Tuning a minibinder against a DUF6318 protein from Rothia

The target was a DUF6318 domain-containing protein from Rothia, or possibly one domain of it: MPTFVTRRTALGVVAAAALASLTACASDIRPLEDPSVVDPMRPYKGDVKFNNYKPTGTYRPASTTKKAENPPRPFPPENMKSKTTSGMYAALGYWLAALNYLTVTGDAAPFKDVDLDGIYVQKMKIYVDLYAKDEGWMYGTDTPLLAELIEETPQKVDDEQYRWKGIGRNHKAAVLHYVPEDRDIHIADTSGDSSDDEVTFVLKYRNDAWMVTVETKSSSTTSPGSSGGSDSGLNV

The starting design was an 82-residue minibinder: ISEELREQLRFLMRQLSPRDRREVYRELRENFPELLRSLRERRRRGDDDDDDDDDLRRREEFIMRRILLKFAPKPVFADDRR

In silico complex, binder last:
């Protein structure tokens, strides 16, 4: 059943095939183009992938005039129960896929399965409300949020907690149509490269599976005074 | 702006980096003149305005929701260690 070996299965059928072609140290050989080119790619470093979707009907991507119809629903992969690197990767992939599903549908149920302590679903309540009120939708891409791992293996904190460095970014094509103001907005990447900054994913084993959050680094440090934060504008 | 939206904003601000917090404040400042201009134009057009307070509050709430929508997805924003 799911084991240390199933980390390849957690990447799905493609992962199993990819394992055969990617992880052979003999991948030494790059199969697709020039055989003399050695593929330096490691199994987990790079763009976070996920493929455990269930169709919900005929999928039609969102457009400038309509929200998405029947986007495929992500489901928890079985191997995220495994206390292995592949299990952690599967949980991270599900976390990202479920978060993207929330941004495209307003349905937070998949994301709640993997959101450690409910922290990010609380942030995303505004998206749930957007769709519930029929006030807008995300379009331009199925994956408005992207993540890339920059380490091949996570760093162990203890038997039930790991940290994995990556890079989070917003897909450049992601656009939110906001009906009340009849305008399109890009999600928070207006300041250039800030979306490419490093993040640390925290993985904790809980309820017989890995759960995910992102480390917030400055919570125990200085006050937000440096933000120039006058909340008076917010209270007006 | 409703207390619920204010609480959502406070919760979001606790989760944002200092740079993203500054971006939110900049967004709020940039939209303030638009709110003032809309109020002046509406008063000139509608001498007898029977929906004044509710319209203003509704517009402010829509702007606040737009700002929240822009910044909330950034849960993968990098931790600035350096």
């Amino acid at each position: 059943m799911p084991t240390f070996v199933t980390r390849r299965t957690a990447l799905g059928v493609v992962a199993a095939a990819a394992l055969a072609s990617l992880t052979a140290c003999a991948s030494d050989i790059r199969p697709l183009e020039d055989p003399s080119v050695v593929d330096p790619m490691r199994p987990y470093k790079g763009d976070v992938k996920f493929n455990n979707y269930k169709p919900t009907g005929t999928y039609r991507p969102a457009s400038t005039t309509k929200k998405a119809e029947n986007p495929p629903r992500p489901f928890p992969p079985e191997n995220m129960k495994s206390k292995t690197t592949s299990g952690m990767y599967a949980a991270l992939g599900y976390w990202l896929a479920a978060l993207n599903y929330l941004t495209v549908t307003g349905d937070a149920a998949p994301f709640k399965d993997v959101d450690l302590d409910g922290i990010y679903v609380q942030k995303m309540k505004i998206y749930v409300d957007l769709y519930a009120k029929d006030e807008g939708w995300m379009y331009g891409t199925d994956t408005p949020l992207l993540a890339e791992l920059i380490e091949e293996t996570p760093q162990k904190v203890d038997d039930e907690q790991y940290r994995w460095k990556g890079i989070g970014r917003n897909h450049k094509a992601a656009v939110l149509h906001y009906v009340p103001e009849d305008r399109d907005i890009h999600i928070a990447d207006t300041s250039g490269d800030s979306s490419d900054d490093e993040v640390t994913f925290v993985l904790k084993y809980r309820n017989d599976a890995w759960m995910v959050t992102v480390e917030t680094k400055s919570s125990s440090t200085t006050s937000p005074g440096s933000s120039g934060g006058s909340d008076s504008g917010l209270n007006v | 702006i409703s207390e619920e939206l204010r609480e959502q904003l406070r919760f979001l601000m606790r989760q944002l980096s200092p740079r993203d917090r500054r971006e939110v404040y900049r967004e709020l400042r940039e939209n303030f003149p638009e709110l003032l201009r809309s109020l002046r134009e509406r008063r000139r057009r509608g001498d007898d305005d029977d929906d004044d307070d509710d319209d203003l509050r509704r517009r402010e709430e829509f702007i606040m929701r737009r700002i929240l929508l822009k910044f909330a997805p950034k849960p993968v924003f990098a931790d600035d260690r350096r």

The site combined a helical stretch of the target, around Lys123, Ile126 and Tyr127, with strand residues such as Leu176, Tyr178 and Ile185. The binder lay against it mainly with its third helix, and its first helix and tail added contacts. All structures and outcomes here were computed, not measured, with each effect judged by comparing predicted interfaces.

Trial 1. With R19Q/R22K/R65L in place, the binder was predicted to fall far short of the starting design. Binder Arg65 had rested on target Ile126, close to the like charge of Lys133, while Arg19 and Arg22 had no steady contacts. Leucine would remove that repulsion and could suit a greasy neighbor, yet the variant found no reliable pose. The old contacts do not explain why.

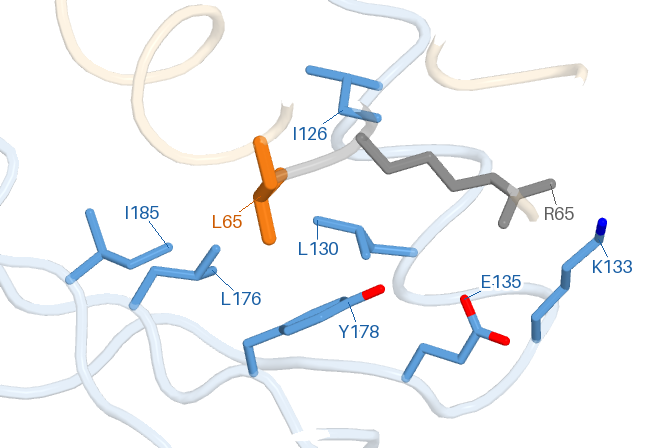
R65L near target Ile126, Lys133 and Glu135, with the old side chain in gray, the new one in orange and target residues in blue. In every panel, a dashed line is a polar contact in that particular model; the text counts only contacts that most of the models share.

Trial 2. The L5E/F71M variant was predicted to bind far less strongly than the starting design. It docked differently, with binder Met71 on target Lys123 and Ile126, whereas Phe71 had sat on Ala188. Binder Leu5 had grazed target Ile126, and Glu5 made no steady contact. A charge in place of that leucine may have disturbed the helical packing, though either replacement could be responsible.

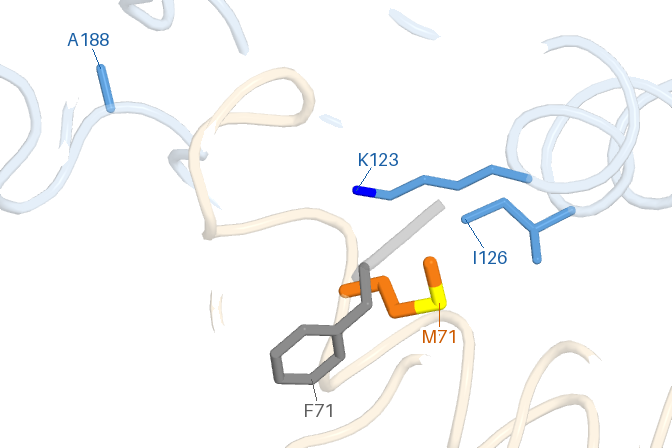
F71M with target Lys123, Ile126 and Ala188.

Trial 3. For E4I/R66E/R81E, predicted binding went down. Binder Arg66 had lain across target Tyr178, Glu181, Arg183 and Ile185, forming a salt bridge with Glu181. Glu66 paired with Arg183 instead, but of the other three it reached only Ile185. Binder Ile4 gave up the salt bridge to target Lys125, Glu81 lost a faint touch on Lys217, and the pose shifted. One new charge pair apparently could not cover those losses.

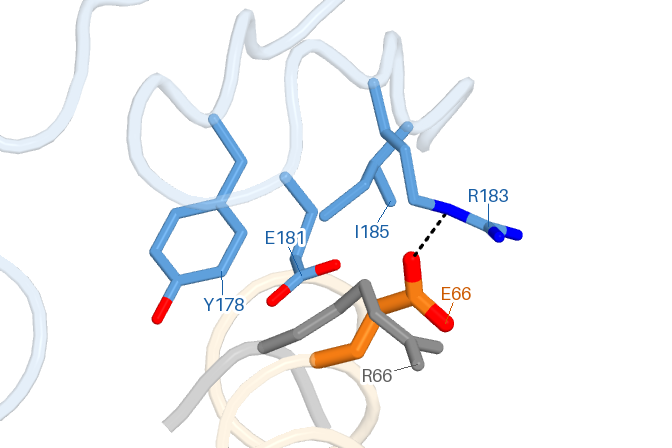
R66E among target Tyr178, Glu181, Arg183 and Ile185.

Trial 4. Carrying F11I/L68W/R81Q, the binder did far worse in the prediction than the starting design, and could not be placed with confidence. Binder Phe11 had leaned on target Gln122 and Lys123, Leu68 had covered Ile126, and Arg81 had only brushed Lys217. Tryptophan may have been too bulky at position 68, but it was not tested alone.

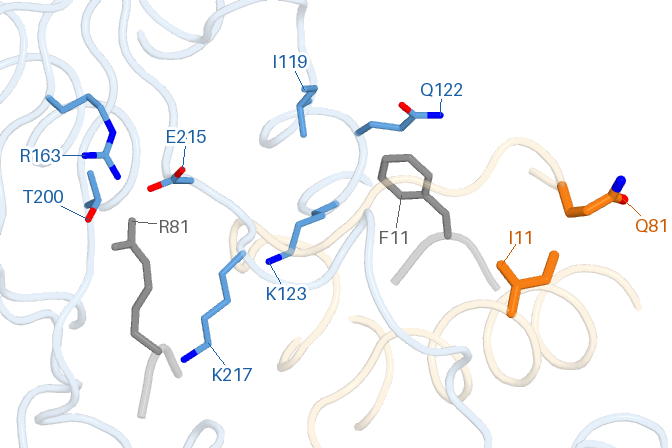
R81Q and F11I laid onto the earlier pose, with target residues including Gln122, Lys123 and Lys217.

Trial 5. Modelled binding of the A72N/K74R variant was far weaker than that of the starting design, with no dependable pose. Binder Ala72 had sat just within reach of target Lys123, Met124 and Ile126, and Lys74 had rested on Ala188. Arginine keeps lysine's charge, so the larger, polar asparagine beside a mostly nonpolar patch is a plausible but unproven cause.

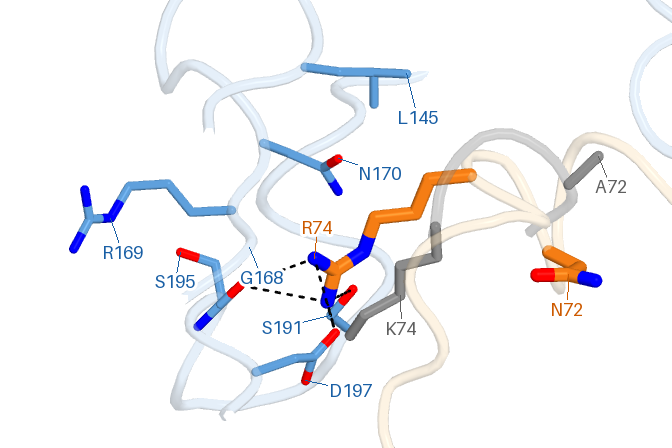
K74R and A72N, with target residues including Gly168, Arg169 and Asn170.

Trial 6. With L9V/R19K/L69H, predicted binding dropped steeply and no convincing complex emerged. Binder Leu9 and Arg19 had no steady target contacts. Leu69, however, had nestled among target Ile126, Tyr127, Leu130, Leu176 and Tyr178, with a backbone hydrogen bond to Tyr127. A flat, polar histidine would likely fit this hydrophobic pocket poorly.

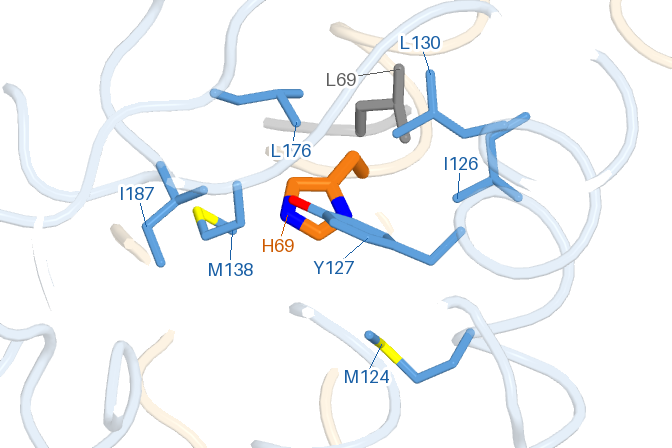
L69H laid onto the earlier pose, near target Ile126, Tyr127, Leu130 and Leu176.

Trial 7. With R6K/A72L/A78F in place, the binder was predicted to underperform the starting design. Both alanines had made only glancing contacts. Now binder Leu72 met target Ile126, and Phe78 lay against Trp95, Leu99, Tyr120 and Met124, its backbone hydrogen-bonded to Tyr120. Position 6 stayed out of contact. The pose shifted, however, breaking the salt bridge from binder Glu4 to target Lys125 and the backbone bond from binder Lys70 to target Ala188. The added hydrophobic packing seems to have come at a price elsewhere.

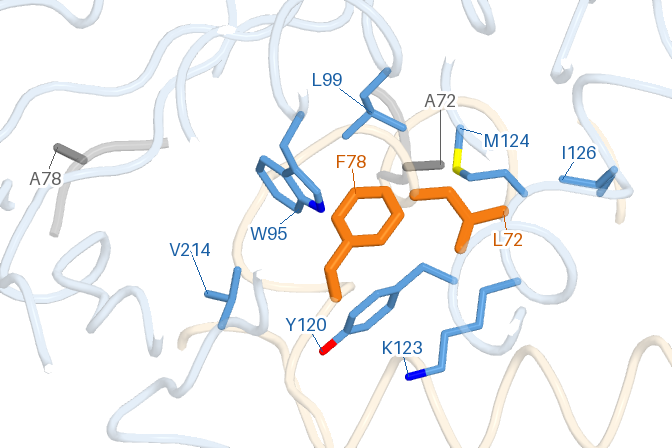
A78F and A72L near target Trp95, Tyr120, Met124 and Ile126, with the old binder laid onto the new pose.

Trial 8. The E60D/F62I/L69A variant was expected to bind far more weakly than the starting design, and it had no trustworthy pose. Binder Glu60 had no steady contact, while Phe62 had touched target Pro180 and made a backbone hydrogen bond to Tyr178. Alanine at position 69 would leave most of the leucine's pocket empty, which is the likeliest explanation.

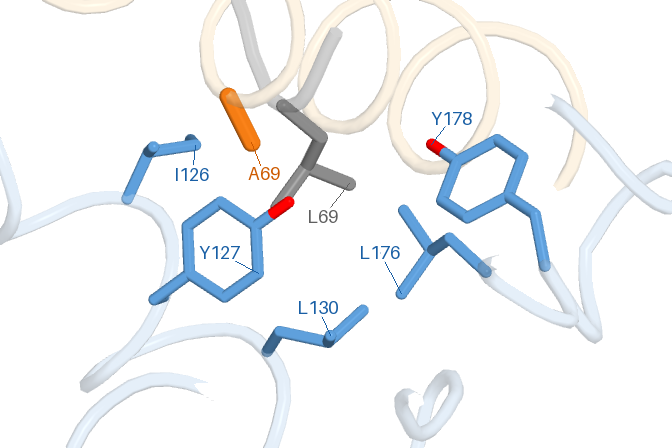
L69A laid onto the earlier pose, among target Ile126, Tyr127, Leu130, Leu176 and Tyr178.

Trial 9. For R66A/P75I/F77M, computed binding fell sharply. Binder Ala66 kept only target Ile185 of the arginine's four neighbors and could form no salt bridge. Binder Ile75 and Met77 settled on target Lys123 and Trp95, respectively, where the old residues had made only light contacts. The pose moved, and binder Arg58 took over the pairing with target Glu181, while Glu4 lost Lys125. As in trial 3, removing Arg66 went with a poorer result, though never in isolation.

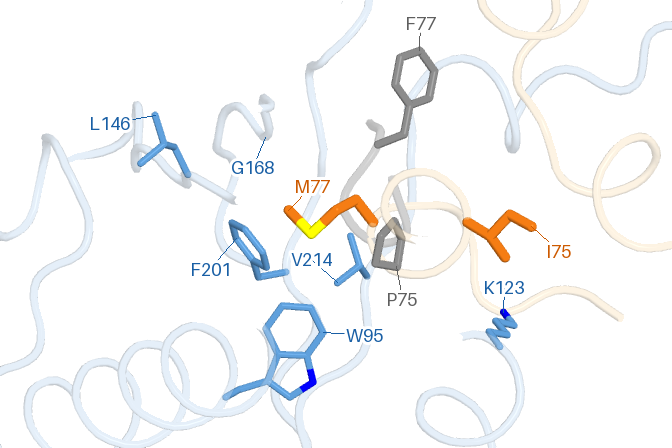
F77M and P75I near target Trp95, Lys123 and Val214, with the old binder laid onto the new pose.

Trial 10. With L28Q/L69K, the binder was predicted to trail the starting design badly, and no reliable pose was found. Lys69 would put a positive charge into the target's hydrophobic pocket around Ile126 and Leu176, where burying it should be costly. Binder Leu28 had no steady target contact, although glutamine there could have loosened the binder's own fold.

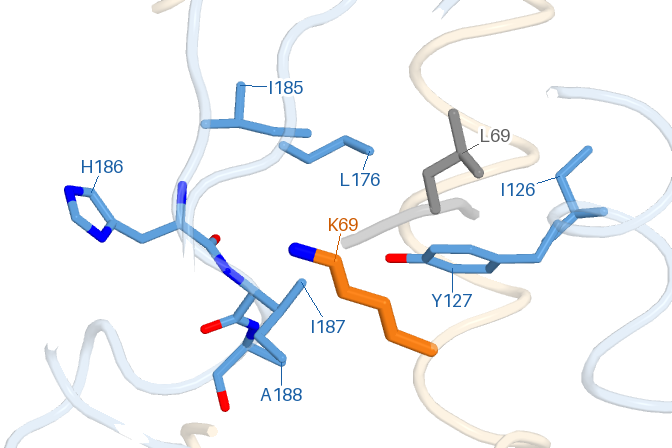
L69K laid onto the earlier pose, near target Ile126, Tyr127 and Leu176.

Trial 11. The F11L/R82Y variant was predicted to bind about as strongly as the starting design, which was kept. Binder Leu11 lost the phenylalanine's contacts with target Gln122 and Lys123, and position 82 touched nothing steadily before or after. In a shifted pose, binder Lys70 lost its backbone bond to target Ala188, but Lys74 gained packing on Gly168 and Arg169 and a salt bridge with Asp189. These gains and losses may have cancelled out.

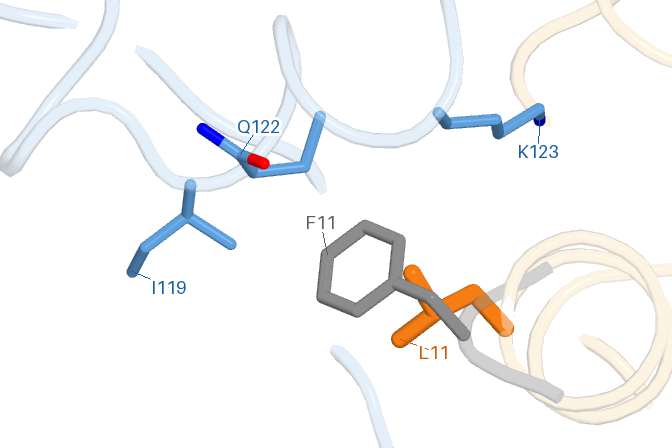
F11L beside target Ile119, Gln122 and Lys123.

Trial 12. For Y25R/F62E, predicted binding went up, making this the best design so far. Binder Glu62 kept both contacts of Phe62, the backbone bond to target Tyr178 and the packing on Pro180, so an aromatic ring was apparently unnecessary. Position 25 had no steady contact either way. The differences lay elsewhere, in a shifted pose: binder Arg19 paired with target Asp189, Lys74 hydrogen-bonded to the backbone of Ile187, and Val76 reached Tyr120. Binder Lys70 and Phe71 let go of target Ala188. The local contacts do not reveal which replacement helped, and both were carried forward.

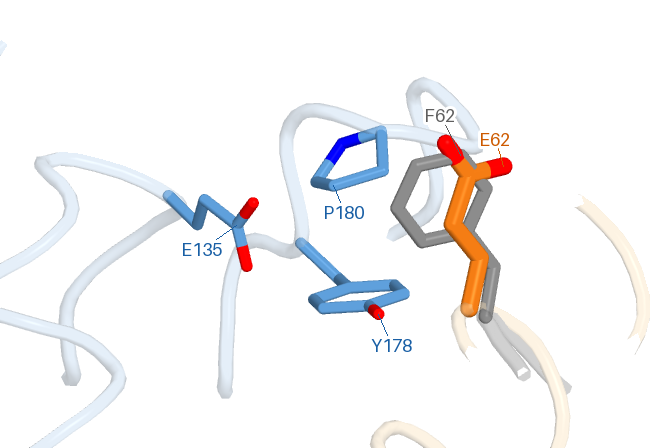
F62E near target Glu135, Tyr178 and Pro180.

Trial 13. With L69W/V76I/R81S added, the binder was predicted to perform far below the best design so far, and lacked a credible pose. Tryptophan is hydrophobic, but probably too large for the pocket that binder Leu69 filled. The other replacements also altered interface residues: binder Val76 had sat against target Tyr120, Lys123, Val214 and Thr216, and Arg81 had formed a salt bridge with Asp196.

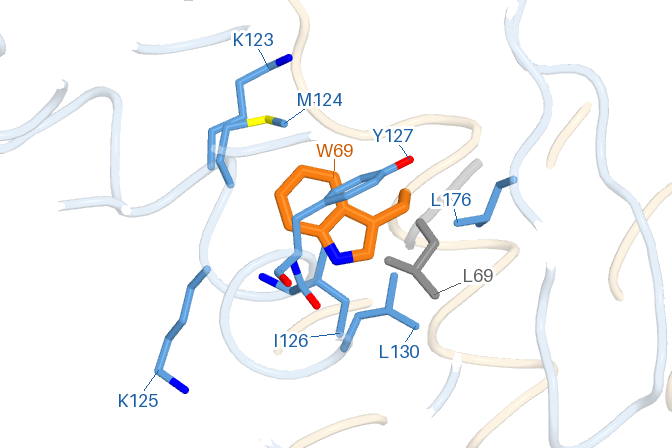
L69W laid onto the earlier pose, near target Ile126, Tyr127, Leu130 and Leu176.

Trial 14. The P75T/A78R/D79S variant was predicted to bind more strongly than the best design so far, and took its place. Binder Pro75 had rested on target Gly168 and Asp197, while Ala78 made only faint contacts and Asp79 no steady ones. After a shift in pose, binder Thr75 and Arg78 both made backbone hydrogen bonds to target Lys123, and Arg78 lay on Thr216. Binder Ser79 met target Glu215 and hydrogen-bonded to both the backbone and side chain of Thr216. Binder Gln8 and Val76 also gained hydrogen bonds, though Arg19 lost a salt bridge to target Asp197. Removing proline may have freed the backbone, and neutral serine should suit a glutamate neighbor better than aspartate does. All three replacements were kept and share the credit.

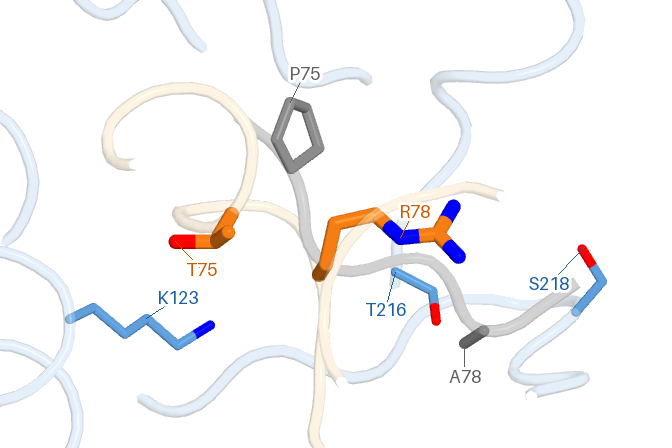
A78R and P75T near target Lys123, Thr216 and Ser218, with the old binder laid onto the new pose.

Trial 15. For R65K/R81Q, predicted binding stayed put, and neither replacement was kept. Binder Lys65 did what Arg65 had been doing, lying on target Ile126 near Lys133 and forming a salt bridge with Glu135. Either long, positive side chain seemed able to serve. Binder position 81 merely traded a light touch on target Thr221 for one on Val236.

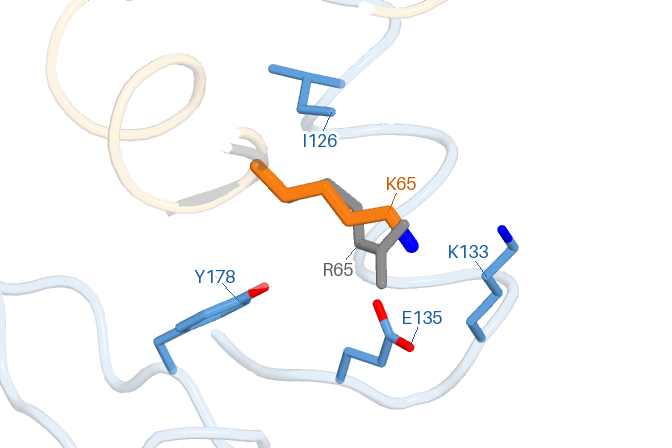
R65K with target Ile126, Lys133, Glu135 and Tyr178.

Trial 16. With Q15N/E62D/D80A in place, the binder roughly matched the best design so far in the prediction, and did not displace it. Binder Asp62 preserved the contacts with target Tyr178 and Pro180, as might be expected when the hydrogen bond comes from the backbone. Binder Asn15 sat more firmly on target Lys123, and position 80 stayed free. New packing elsewhere was perhaps offset by the loss of two polar links, binder Gln8 to target Gln122 and binder Arg65 to target Glu135.

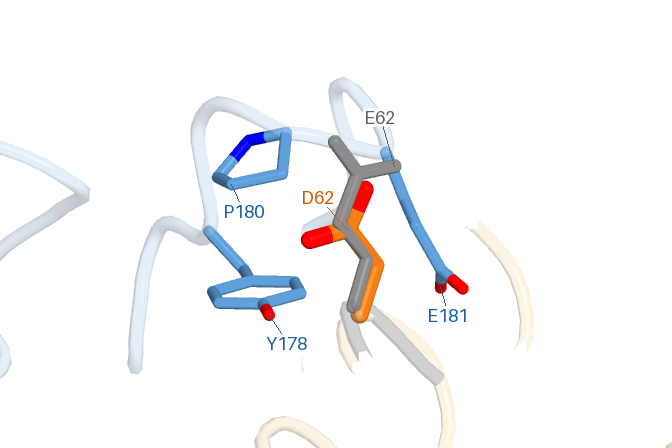
E62D beside target Tyr178, Pro180 and Glu181.

Trial 17. Modelled binding of the D80A/R82Q variant was about equal to that of the best design so far, which stood. Neither original residue had a steady contact. Binder Ala80 only skimmed target Ile119, Lys123 and Val214, and Gln82 stayed clear, suggesting that the tip of the tail contributed little.

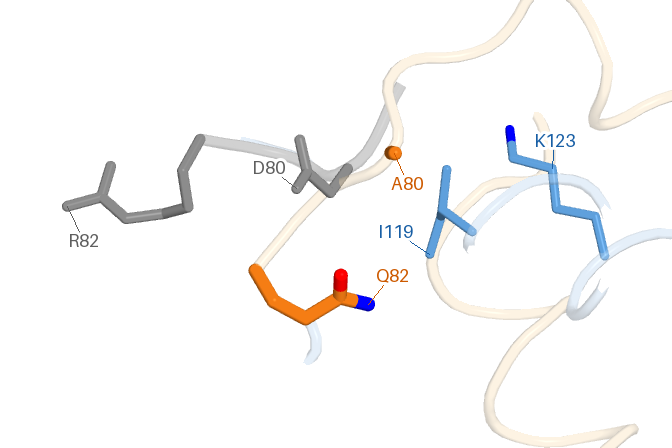
D80A and R82Q with target Ile119 and Lys123.

Trial 18. For M13A/R19I/I63L, predicted binding fell far below the best design so far. Binder Ala13 lost the methionine's contact with target Val236. Binder Ile19 grazed target Asp196 where Arg19 had grazed Ser191 and Asp193, removing a positive charge near acidic residues, and position 63 still just brushed Glu181. Elsewhere, binder Glu62 lost its hold on target Tyr178 and Pro180, and Glu23 came close to the like charge of Asp189. These indirect changes may have mattered more than the modest local ones.

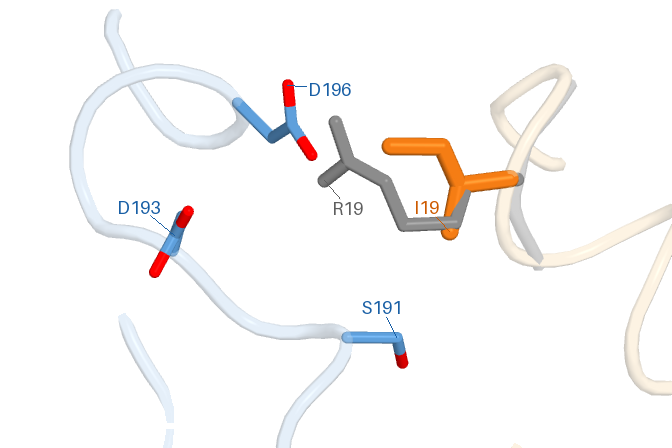
R19I near target Ser191, Asp193 and Asp196.

The best design overall came from trial 14 and carried Y25R/F62E/P75T/A78R/D79S. It was predicted to bind far better than the starting design, with a confidently modelled interface.

Its sequence was: ISEELREQLRFLMRQLSPRDRREVRRELRENFPELLRSLRERRRRGDDDDDDDDDLRRREEEIMRRILLKFAPKTVFRSDRR

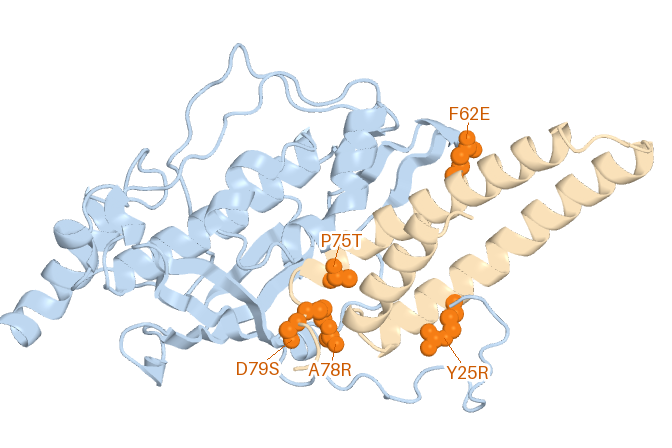
The whole final complex, with the target in pale blue, the binder in pale orange and side chains that differ from the start as orange spheres.

Against this target, the predictions favor a third helix anchored by a medium-sized hydrophobic side chain at binder position 69, among target Ile126, Tyr127, Leu130, Leu176 and Tyr178. Every variant that replaced this leucine with something smaller, bulkier, polar or charged lost its pose, although each carried other replacements too. Around it, they favor binder Leu68 on target Ile126, arginine or lysine at 65 toward Glu135, and Arg66 reaching Glu181. Binder position 62 bonded through its backbone and accepted either acidic residue.

Further along, the predictions favor hydrogen bonds from binder Thr75, Val76, Arg78 and Ser79 to target Tyr120, Lys123 and Thr216, with binder Phe77 tucked against target Trp95, Leu145 and Phe201. On the first helix, binder Glu4 paired with target Lys125, while Phe11 looked less essential. Positions 80 to 82 appeared tolerant in the final design. The predictions argue against disturbing Leu69, shortening or reversing the charge of Arg66, and adding bulk that gains local packing while pulling the rest of the binder out of place.